Mutating a minibinder against a DUF1460 protein

The target is a DUF1460 domain-containing protein from Spirosomataceae, or possibly one domain of it. The site is built from helices, strands and loops, and mixes aromatic, aliphatic and polar side chains.

Target sequence: MKKIYLLFILLPFCALAQDAQTIERILSQELPSDKGEKMITLASNFLGRPYIASTLEGNKEELKCRLDGFDCYTLVETTTALYLCKQKGYDSYEAFLDQMQLLRYRDGIIDGYTSRIHYFFEWAKRAEEKGYLQDVGSTIGVKNNKKINFMSTHRQYYSAFKTNNEVWEDIKYMEEDLAEFPFYYIPKDQYKAKKSQLKHGDIIAFTSNLGGLDVNHEGMVYIKNGEVHFLHASSEEKKVIISTETLETYMNRIPKHNGLMVLRMN

The 82-residue starting binder: MKGNFELELKRSFFEYDDDGELRIVFIFTLRYDGREYELIVYMIDEDDFDFDFEDFEELFDENKEVIKEAFKEFLKELLEEQ

Backbone model:
Amino acid sequence: MKKIYLLFILLPFCALAQDAQTIERILSQELPSDKGEKMITLASNFLGRPYIASTLEGNKEELKCRLDGFDCYTLVETTTALYLCKQKGYDSYEAFLDQMQLLRYRDGIIDGYTSRIHYFFEWAKRAEEKGYLQDVGSTIGVKNNKKINFMSTHRQYYSAFKTNNEVWEDIKYMEEDLAEFPFYYIPKDQYKAKKSQLKHGDIIAFTSNLGGLDVNHEGMVYIKNGEVHFLHASSEEKKVIISTETLETYMNRIPKHNGLMVLRMN
Amino acid sequence: MKGNFELELKRSFFEYDDDGELRIVFIFTLRYDGREYELIVYMIDEDDFDFDFEDFEELFDENKEVIKEAFKEFLKELLEEQ
Repeated sequence: MKKIYLLFILLPFCALAQDAQTIERILSQELPSDKGEKMITLASNFLGRPYIASTLEGNKEELKCRLDGFDCYTLVETTTALYLCKQKGYDSYEAFLDQMQLLRYRDGIIDGYTSRIHYFFEWAKRAEEKGYLQDVGSTIGVKNNKKINFMSTHRQYYSAFKTNNEVWEDIKYMEEDLAEFPFYYIPKDQYKAKKSQLKHGDIIAFTSNLGGLDVNHEGMVYIKNGEVHFLHASSEEKKVIISTETLETYMNRIPKHNGLMVLRMN
Repeated sequence: MKGNFELELKRSFFEYDDDGELRIVFIFTLRYDGREYELIVYMIDEDDFDFDFEDFEELFDENKEVIKEAFKEFLKELLEEQ
């Protein structure tokens, strides 16, 4: 009986040690000098990992960092945190978790459901404010006048605030605050003319034609043989991949994608 | 055998696939015959939804219509009061 209790205690420690070992191994890698090559080299550590949706959802808001699988958002965020650690000369798992918290929570403060950034658009603008990256759409795209209010207008489908007026009002306030940021994108019908300005390792997100919603999907530009592809966690392929089709072909076959946000690491 | 099925919502949220199809995910605790199971429902609309129940396939196949009706009743209640 007592030996069984010791075994259970060791199982969680082994999982944490494995994650820490994985992160610290990745952070010890020698990286290319090119910023985009750094992003892709870091993200490539996760190729073949399973697609796992909704890993951030739970009963208690807390920092959750899974390495055994990703969705499109957590892949981009994890890669960005690793990039920032490398840029700052940090090589510990604890520093990686600190960077994840700074990216995922406004001012790095965990204070309930609404303190987590839920929209890629907000994530991007907050990261730009911190000097981590630039919104390339401000120079090669056009302004999108769309309101971002999808969560507050679909309240009944979000268990976190379906019956909680205080949280729902906080979500509404957050969404109204986003209107202070300009929303830049490359419209789908302008992509062909602009695609040569994308760089290997750029963060991308496919903008949505759904009312109130910012983006449908995220990834990173992967240029191979002179053609623009992208690295992403693919729910269709059920794992992290480099797309077999070009970005142009992919975006054109999906009617709900109406354009592209583009971010570039500093 | 159609025992007492109880659905208790644990979580719900939206999810995207690679085609940009927005789906609502409901995660339930399903209680039946003194045991708990996890039931996941992927819903595009009121008439287009699928269940995920890996460990209890035969039990759910025998009771699929009862479980489907329980979910439809849950959904009706969800949508009646904003």

Structures and binding changes here are computed, not measured. Each variant is built on and compared with the current lead, initially the starting binder, which the model cannot place reliably on the target.

The first variant is Ser12→Ala + Phe14→Ile, in the binder's first strand, where neither residue has defined contacts. It is a poorer predicted binder and is dropped. Its placement is still uncertain, so contacts offer no explanation.

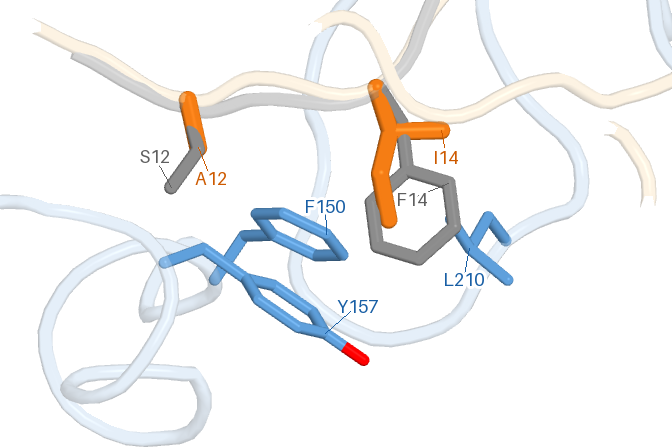
Phe14→Ile + Ser12→Ala near target Phe150, Tyr157 and Leu210, with the old binder overlaid on the new pose; old side chains are gray, new ones orange and target residues blue. These views use one predicted model apiece and draw its polar contacts as dashes; the description keeps to bonds found in a majority of the models.

Ile24→Gln + Ile27→Val changes two second-strand residues, also without known partners. The pair is predicted to be harmful, and again no dependable pose emerges.

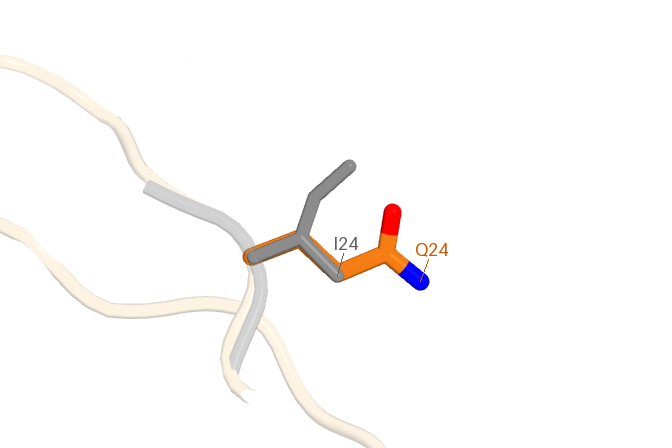
Ile24→Gln, with the old binder overlaid and no target residue close enough to draw.

Arg11→Lys + Asp19→Asn + Leu78→Asp alters the first strand, a loop and the helix of the still unplaced binder. Predicted binding falls, and the pose stays unresolved. A charge replacing a helix leucine might disturb the fold, though that is a guess.

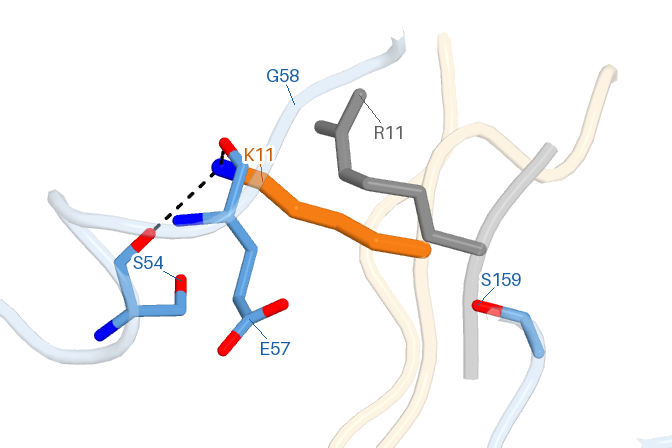
Arg11→Lys with target Ser54, Glu57, Gly58 and Ser159.

Phe14→Ile + Ile40→Ser changes the first and third strands, again with no established contacts. This is a better predicted binder and becomes the current lead. Ile14 settles against target Phe150, His154, Tyr157 and Tyr158, while Ser40 makes no consistent contact. A compact, branched side chain plausibly suits that aromatic cluster, but Phe14→Ile was also in the first variant, so its companion matters.

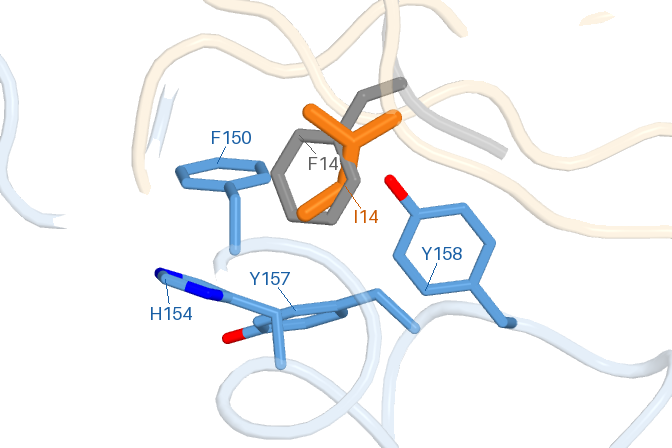
Phe14→Ile with target Phe150, His154, Tyr157 and Tyr158.

Next comes Phe13→Ile + Tyr16→His + Ile24→Val. Binder Phe13 lies against target Ser54, Glu57 and Tyr158 and hydrogen-bonds backbone to backbone with Tyr157; binder Tyr16 touches target Leu213, and Ile24 touches Tyr157. The set is predicted to be very harmful. The pose becomes unreliable, perhaps because three packing side chains shrink at once.

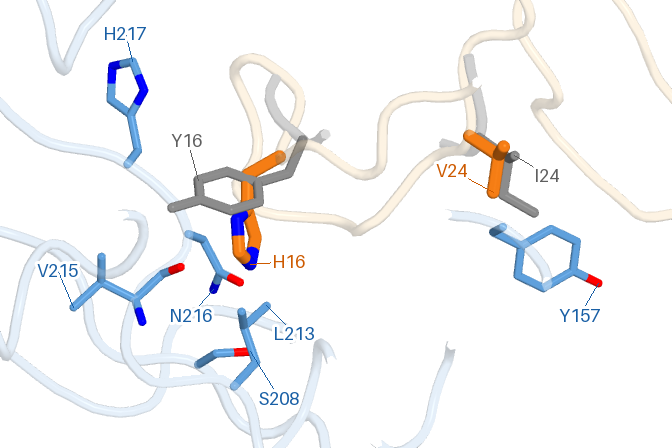
Tyr16→His + Ile24→Val overlaid on the earlier pose, near target Tyr157, Leu213 and Asn216.

Asp19→Leu + Ile24→Leu replaces a loop aspartate near the like-charged target Glu236, and the isoleucine on target Tyr157. The pair is predicted to be harmless but no real gain, so it is not kept. Leu19 rests on target Glu236 and Ile254, and Leu24 keeps the Tyr157 contact. Binder Asp18 loses its packing on target Ser234, which may offset any relief of repulsion.

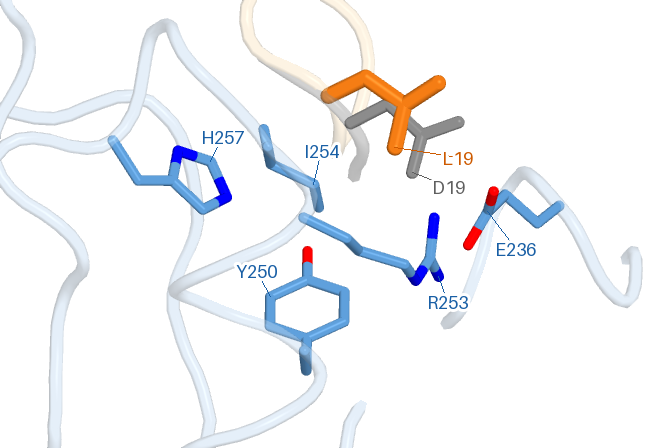
Asp19→Leu with target Glu236, Tyr250, Ile254 and His257.

In Ser12→Ala + Tyr16→Ile, the tyrosine is the one on target Leu213. The serine bonds through its hydroxyl to the backbone of target Tyr157 and Ser159, and through its own backbone to Ser159. The result is a much poorer predicted binder, with no trustworthy pose. Alanine cannot make the hydroxyl's bonds, which is one possible cause.

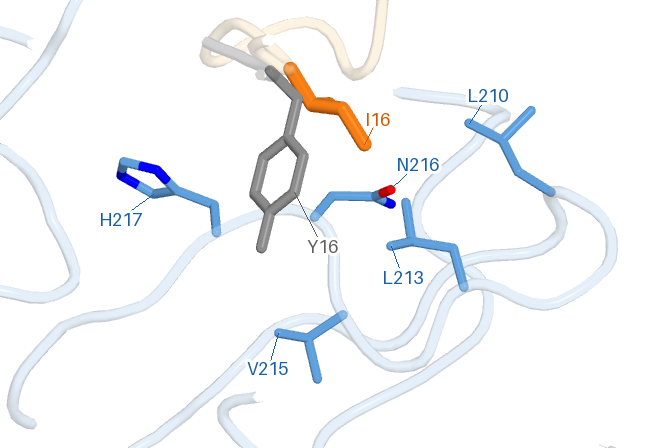
Tyr16→Ile with target Leu210, Leu213, Asn216 and His217.

Arg11→Asn + Ser12→Phe + Phe13→Ile rewrites three consecutive residues: an arginine lying on target Glu57 and Gly58, the hydrogen-bonding serine, and the phenylalanine against target Tyr158. Predicted binding drops sharply, and the model can no longer place the binder. Both the serine's hydroxyl and the neighboring ring are gone, and either loss could matter.

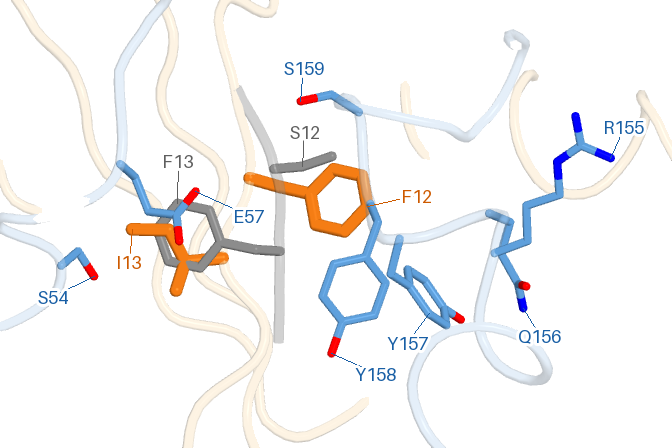
Ser12→Phe + Phe13→Ile overlaid on the earlier pose, near target Glu57, Tyr157, Tyr158 and Ser159.

Tyr16→Ile + Asp52→Thr pairs the tyrosine on target Leu213 with a fourth-strand residue outside the interface. It is predicted to be very helpful and becomes the current lead. Ile16 reaches target Phe150 and Asn216 as well as Leu213, while Thr52 stays uninvolved. Binder Asp18 trades hydrogen bonds with target Ser234 and Ser235 for one with His217 and escapes repulsion from Glu236, and binder Glu21 meets target Lys256. Isoleucine probably fits this largely hydrophobic spot better, although it is not tested alone. The contrast with Ser12→Ala + Tyr16→Ile casts suspicion on the alanine.

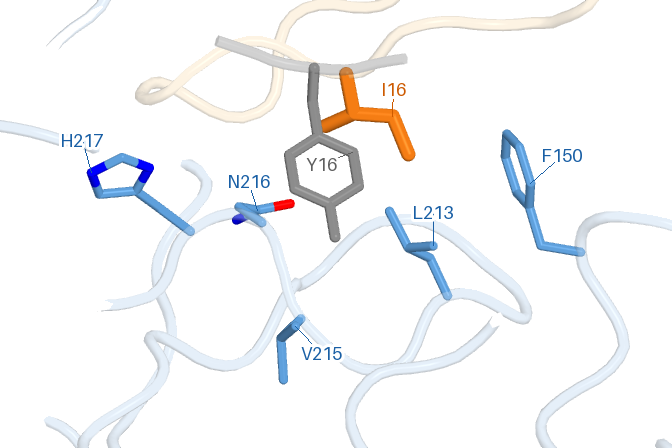
Tyr16→Ile with target Phe150, Leu213, Asn216 and His217.

Phe13→Thr + Val66→Met changes the ring against target Ser54, Glu57 and Tyr158, plus a helix residue with no regular target partner. This one is a poorer predicted binder. Thr13 keeps the backbone bond to Tyr157 but none of the packing, suggesting that the ring's broad surface counts, and Met66 adds no contact. The new Asp18 and Glu21 contacts with target His217 and Lys256 also disappear.

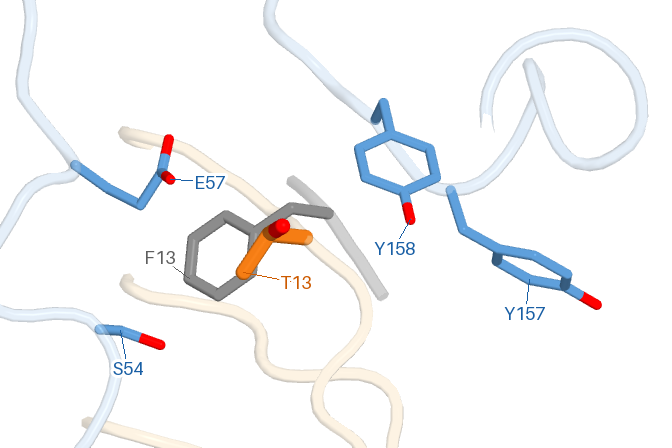
Phe13→Thr with target Ser54, Glu57, Tyr157 and Tyr158.

Glu15→Val + Ile27→Val + Tyr42→Val puts valines into three strands. Of the old residues, only Glu15 engages the target, through a hydrogen bond to Ser54. The combination is predicted to be helpful and takes over as the current lead. Val15 merely grazes Ser54, the other two stay off the target, and binder Glu21 loses its packing on target Lys256. The contacts do not explain the gain; valine's preference for strands might.

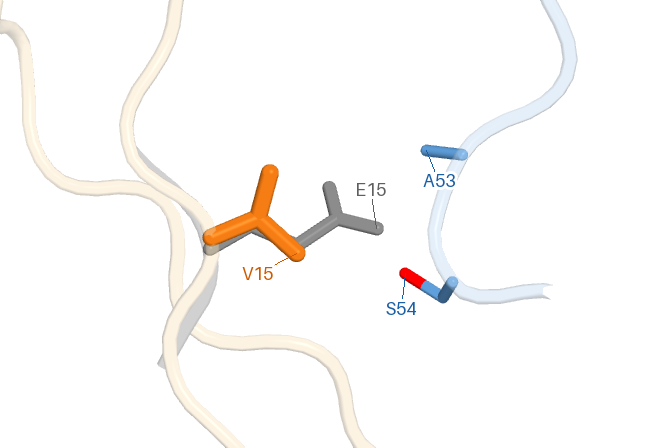
Glu15→Val with target Ala53 and Ser54.

Ser12→Ala + Asp19→Glu removes the hydroxyl bonded to the target backbone and lengthens the aspartate now resting on target Ile254. The prediction is a large loss in binding, with the pose again uncertain. The missing hydroxyl is a recurring suspect, though the glutamate may contribute.

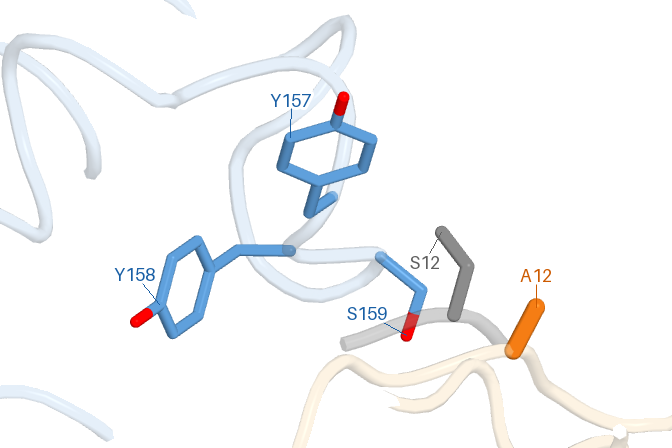
Ser12→Ala with target Tyr157, Tyr158 and Ser159.

With Lys10→Gln + Arg11→Ala, the lysine only brushes target Asn59 and Ser159, and the arginine lies on Gly58. The pair is predicted to be harmful. Gln10 gains hydrogen bonds to Asn59, and Ala11 touches Glu57 and Gly58, but the binder shifts. Its Ile16 leaves target Phe150, Asp19 leaves Ile254, and Asp18 loses a bond to His257 and approaches the like-charged Glu236. Those costs seem to outweigh the local gains.

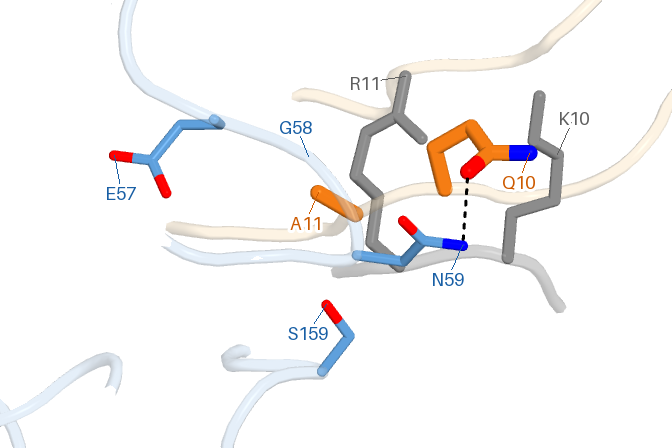
Lys10→Gln + Arg11→Ala with target Glu57, Gly58, Asn59 and Ser159.

Arg11→Ala + Ser12→Ala + Phe56→Tyr trims the arginine on target Gly58 and the hydrogen-bonding serine, and alters a loop residue away from the interface. It is a far poorer predicted binder. Ala11 makes only glancing contacts, and Ala12 keeps its backbone bonds to target Ser159 but lacks the side-chain ones. The binder moves, losing the contacts of Ile16 with target Phe150, Asp19 with Ile254 and Leu78 with Tyr157.

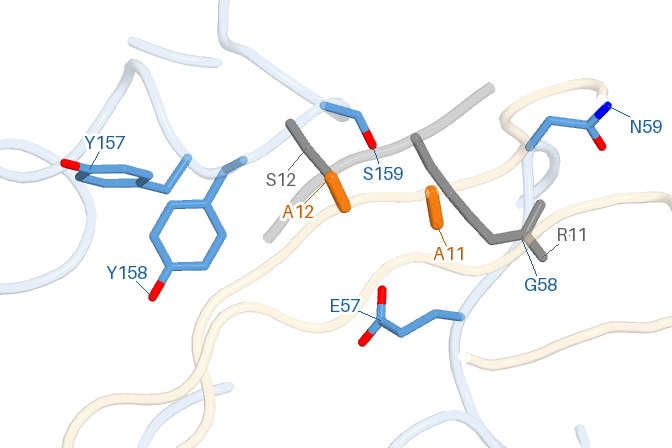
Arg11→Ala + Ser12→Ala with target Glu57, Gly58, Tyr157 and Ser159.

Arg11→Ala + Ser12→Ala + Asp45→Ser trims the same two residues, alongside a third-strand aspartate that does not engage the target. This too is predicted to be very harmful. Ala11 touches target Glu57, and Ala12 again has only backbone bonds. The shifted binder gains a salt bridge from its Glu38 to target Arg66, but gives up the same Phe150 and Ile254 contacts. A similar result with a different third mutation points to the two alanines.

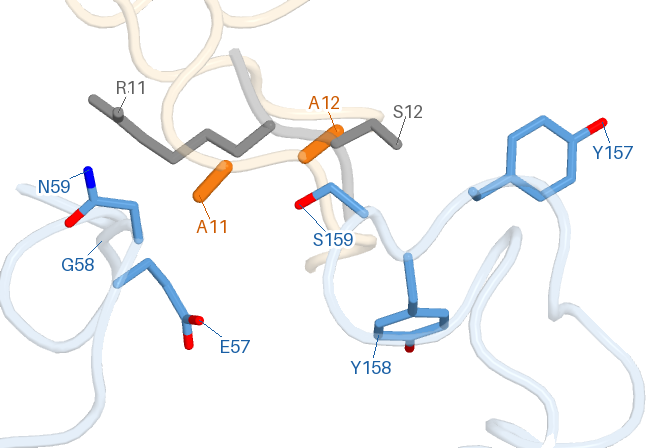
Arg11→Ala + Ser12→Ala with target Glu57, Asn59, Tyr158 and Ser159.

Leu9→His + Phe13→Met + Ile16→Tyr replaces a leucine skimming target Ser159, the ring against Tyr158, and the isoleucine on Phe150, Leu213 and Asn216. Predicted binding is much weaker, and no reliable pose remains. Tyrosine at 16 allowed a pose earlier, so the other mutations probably share the responsibility.

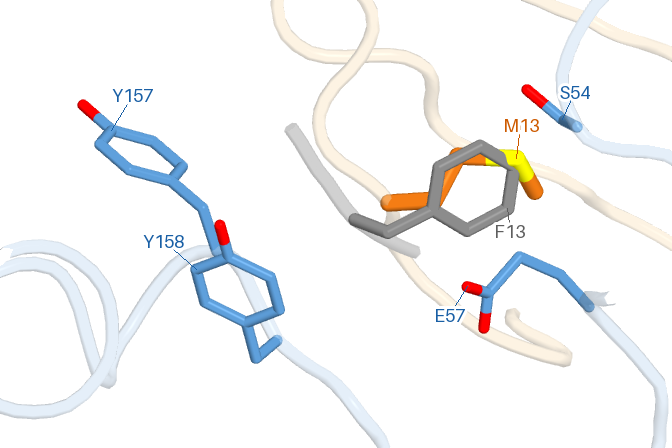
Phe13→Met overlaid on the earlier pose, near target Ser54, Glu57, Tyr157 and Tyr158.

Ile14→Tyr + Ile16→Gln changes both isoleucines that meet target Phe150, the first of which also touches His154, Tyr157 and Tyr158. The variant is a much poorer predicted binder and cannot be placed with confidence. Tyrosine may crowd the aromatic cluster, while glutamine brings a polar amide to a largely hydrophobic surface.

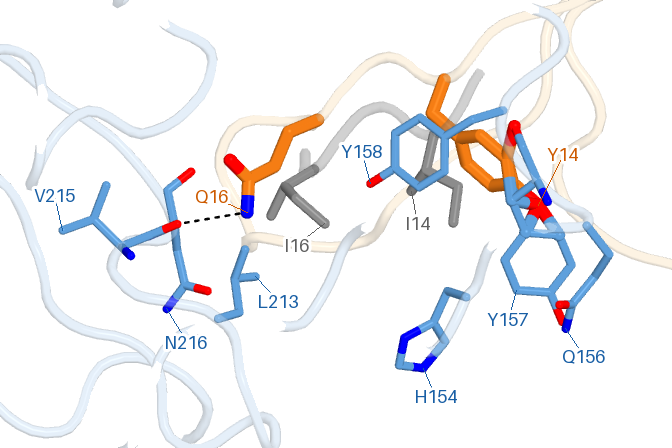
Ile14→Tyr + Ile16→Gln with target His154, Tyr157, Tyr158 and Leu213.

The best design carries Phe14→Ile + Glu15→Val + Tyr16→Ile + Ile27→Val + Ile40→Ser + Tyr42→Val + Asp52→Thr. It has a confidently modelled interface and is a far better predicted binder than the start.

Its sequence: MKGNFELELKRSFIVIDDDGELRIVFVFTLRYDGREYELSVVMIDEDDFDFTFEDFEELFDENKEVIKEAFKEFLKELLEEQ

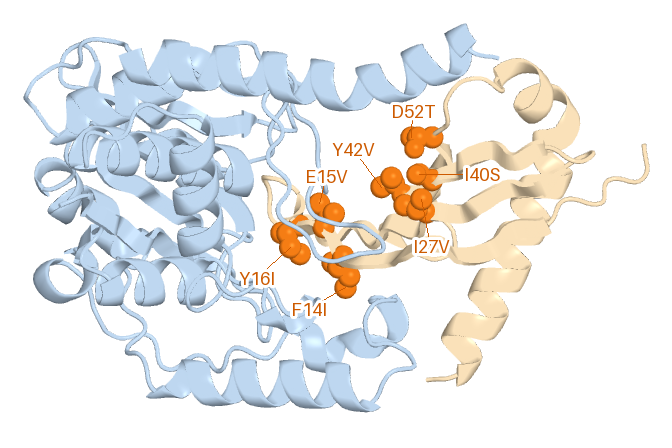
The whole final complex, with the target pale blue, the binder pale orange and side chains that differ from the start as orange spheres.

The predictions favor a binder strand that hydrogen-bonds along target Tyr157 to Ser159. On that strand they favor serine at 12 for its hydroxyl, phenylalanine at 13 against target Ser54, Glu57 and Tyr158, and isoleucines at 14 and 16 for the surface around Phe150 and Leu213. Arg11 appears worth keeping. Because mutations always came in groups, these preferences are inferences.

Around this core, binder Leu22 covers target Phe150 and Leu210, and Ile24 and Leu78 cover Tyr157, with leucine apparently acceptable at 24. Polar residues complete the modelled interface: binder Asp17 bonds to target Ser235, Asp18 to His217 and Ser235, and Gln82 to Gln156, while Glu21 and Glu81 form salt bridges with Lys256 and Lys162.

The predictions argue against removing the hydroxyl at 12 or the ring at 13, against bulky or polar replacements for the two isoleucines, and against adding peripheral contacts at the price of pulling Ile16 off target Phe150.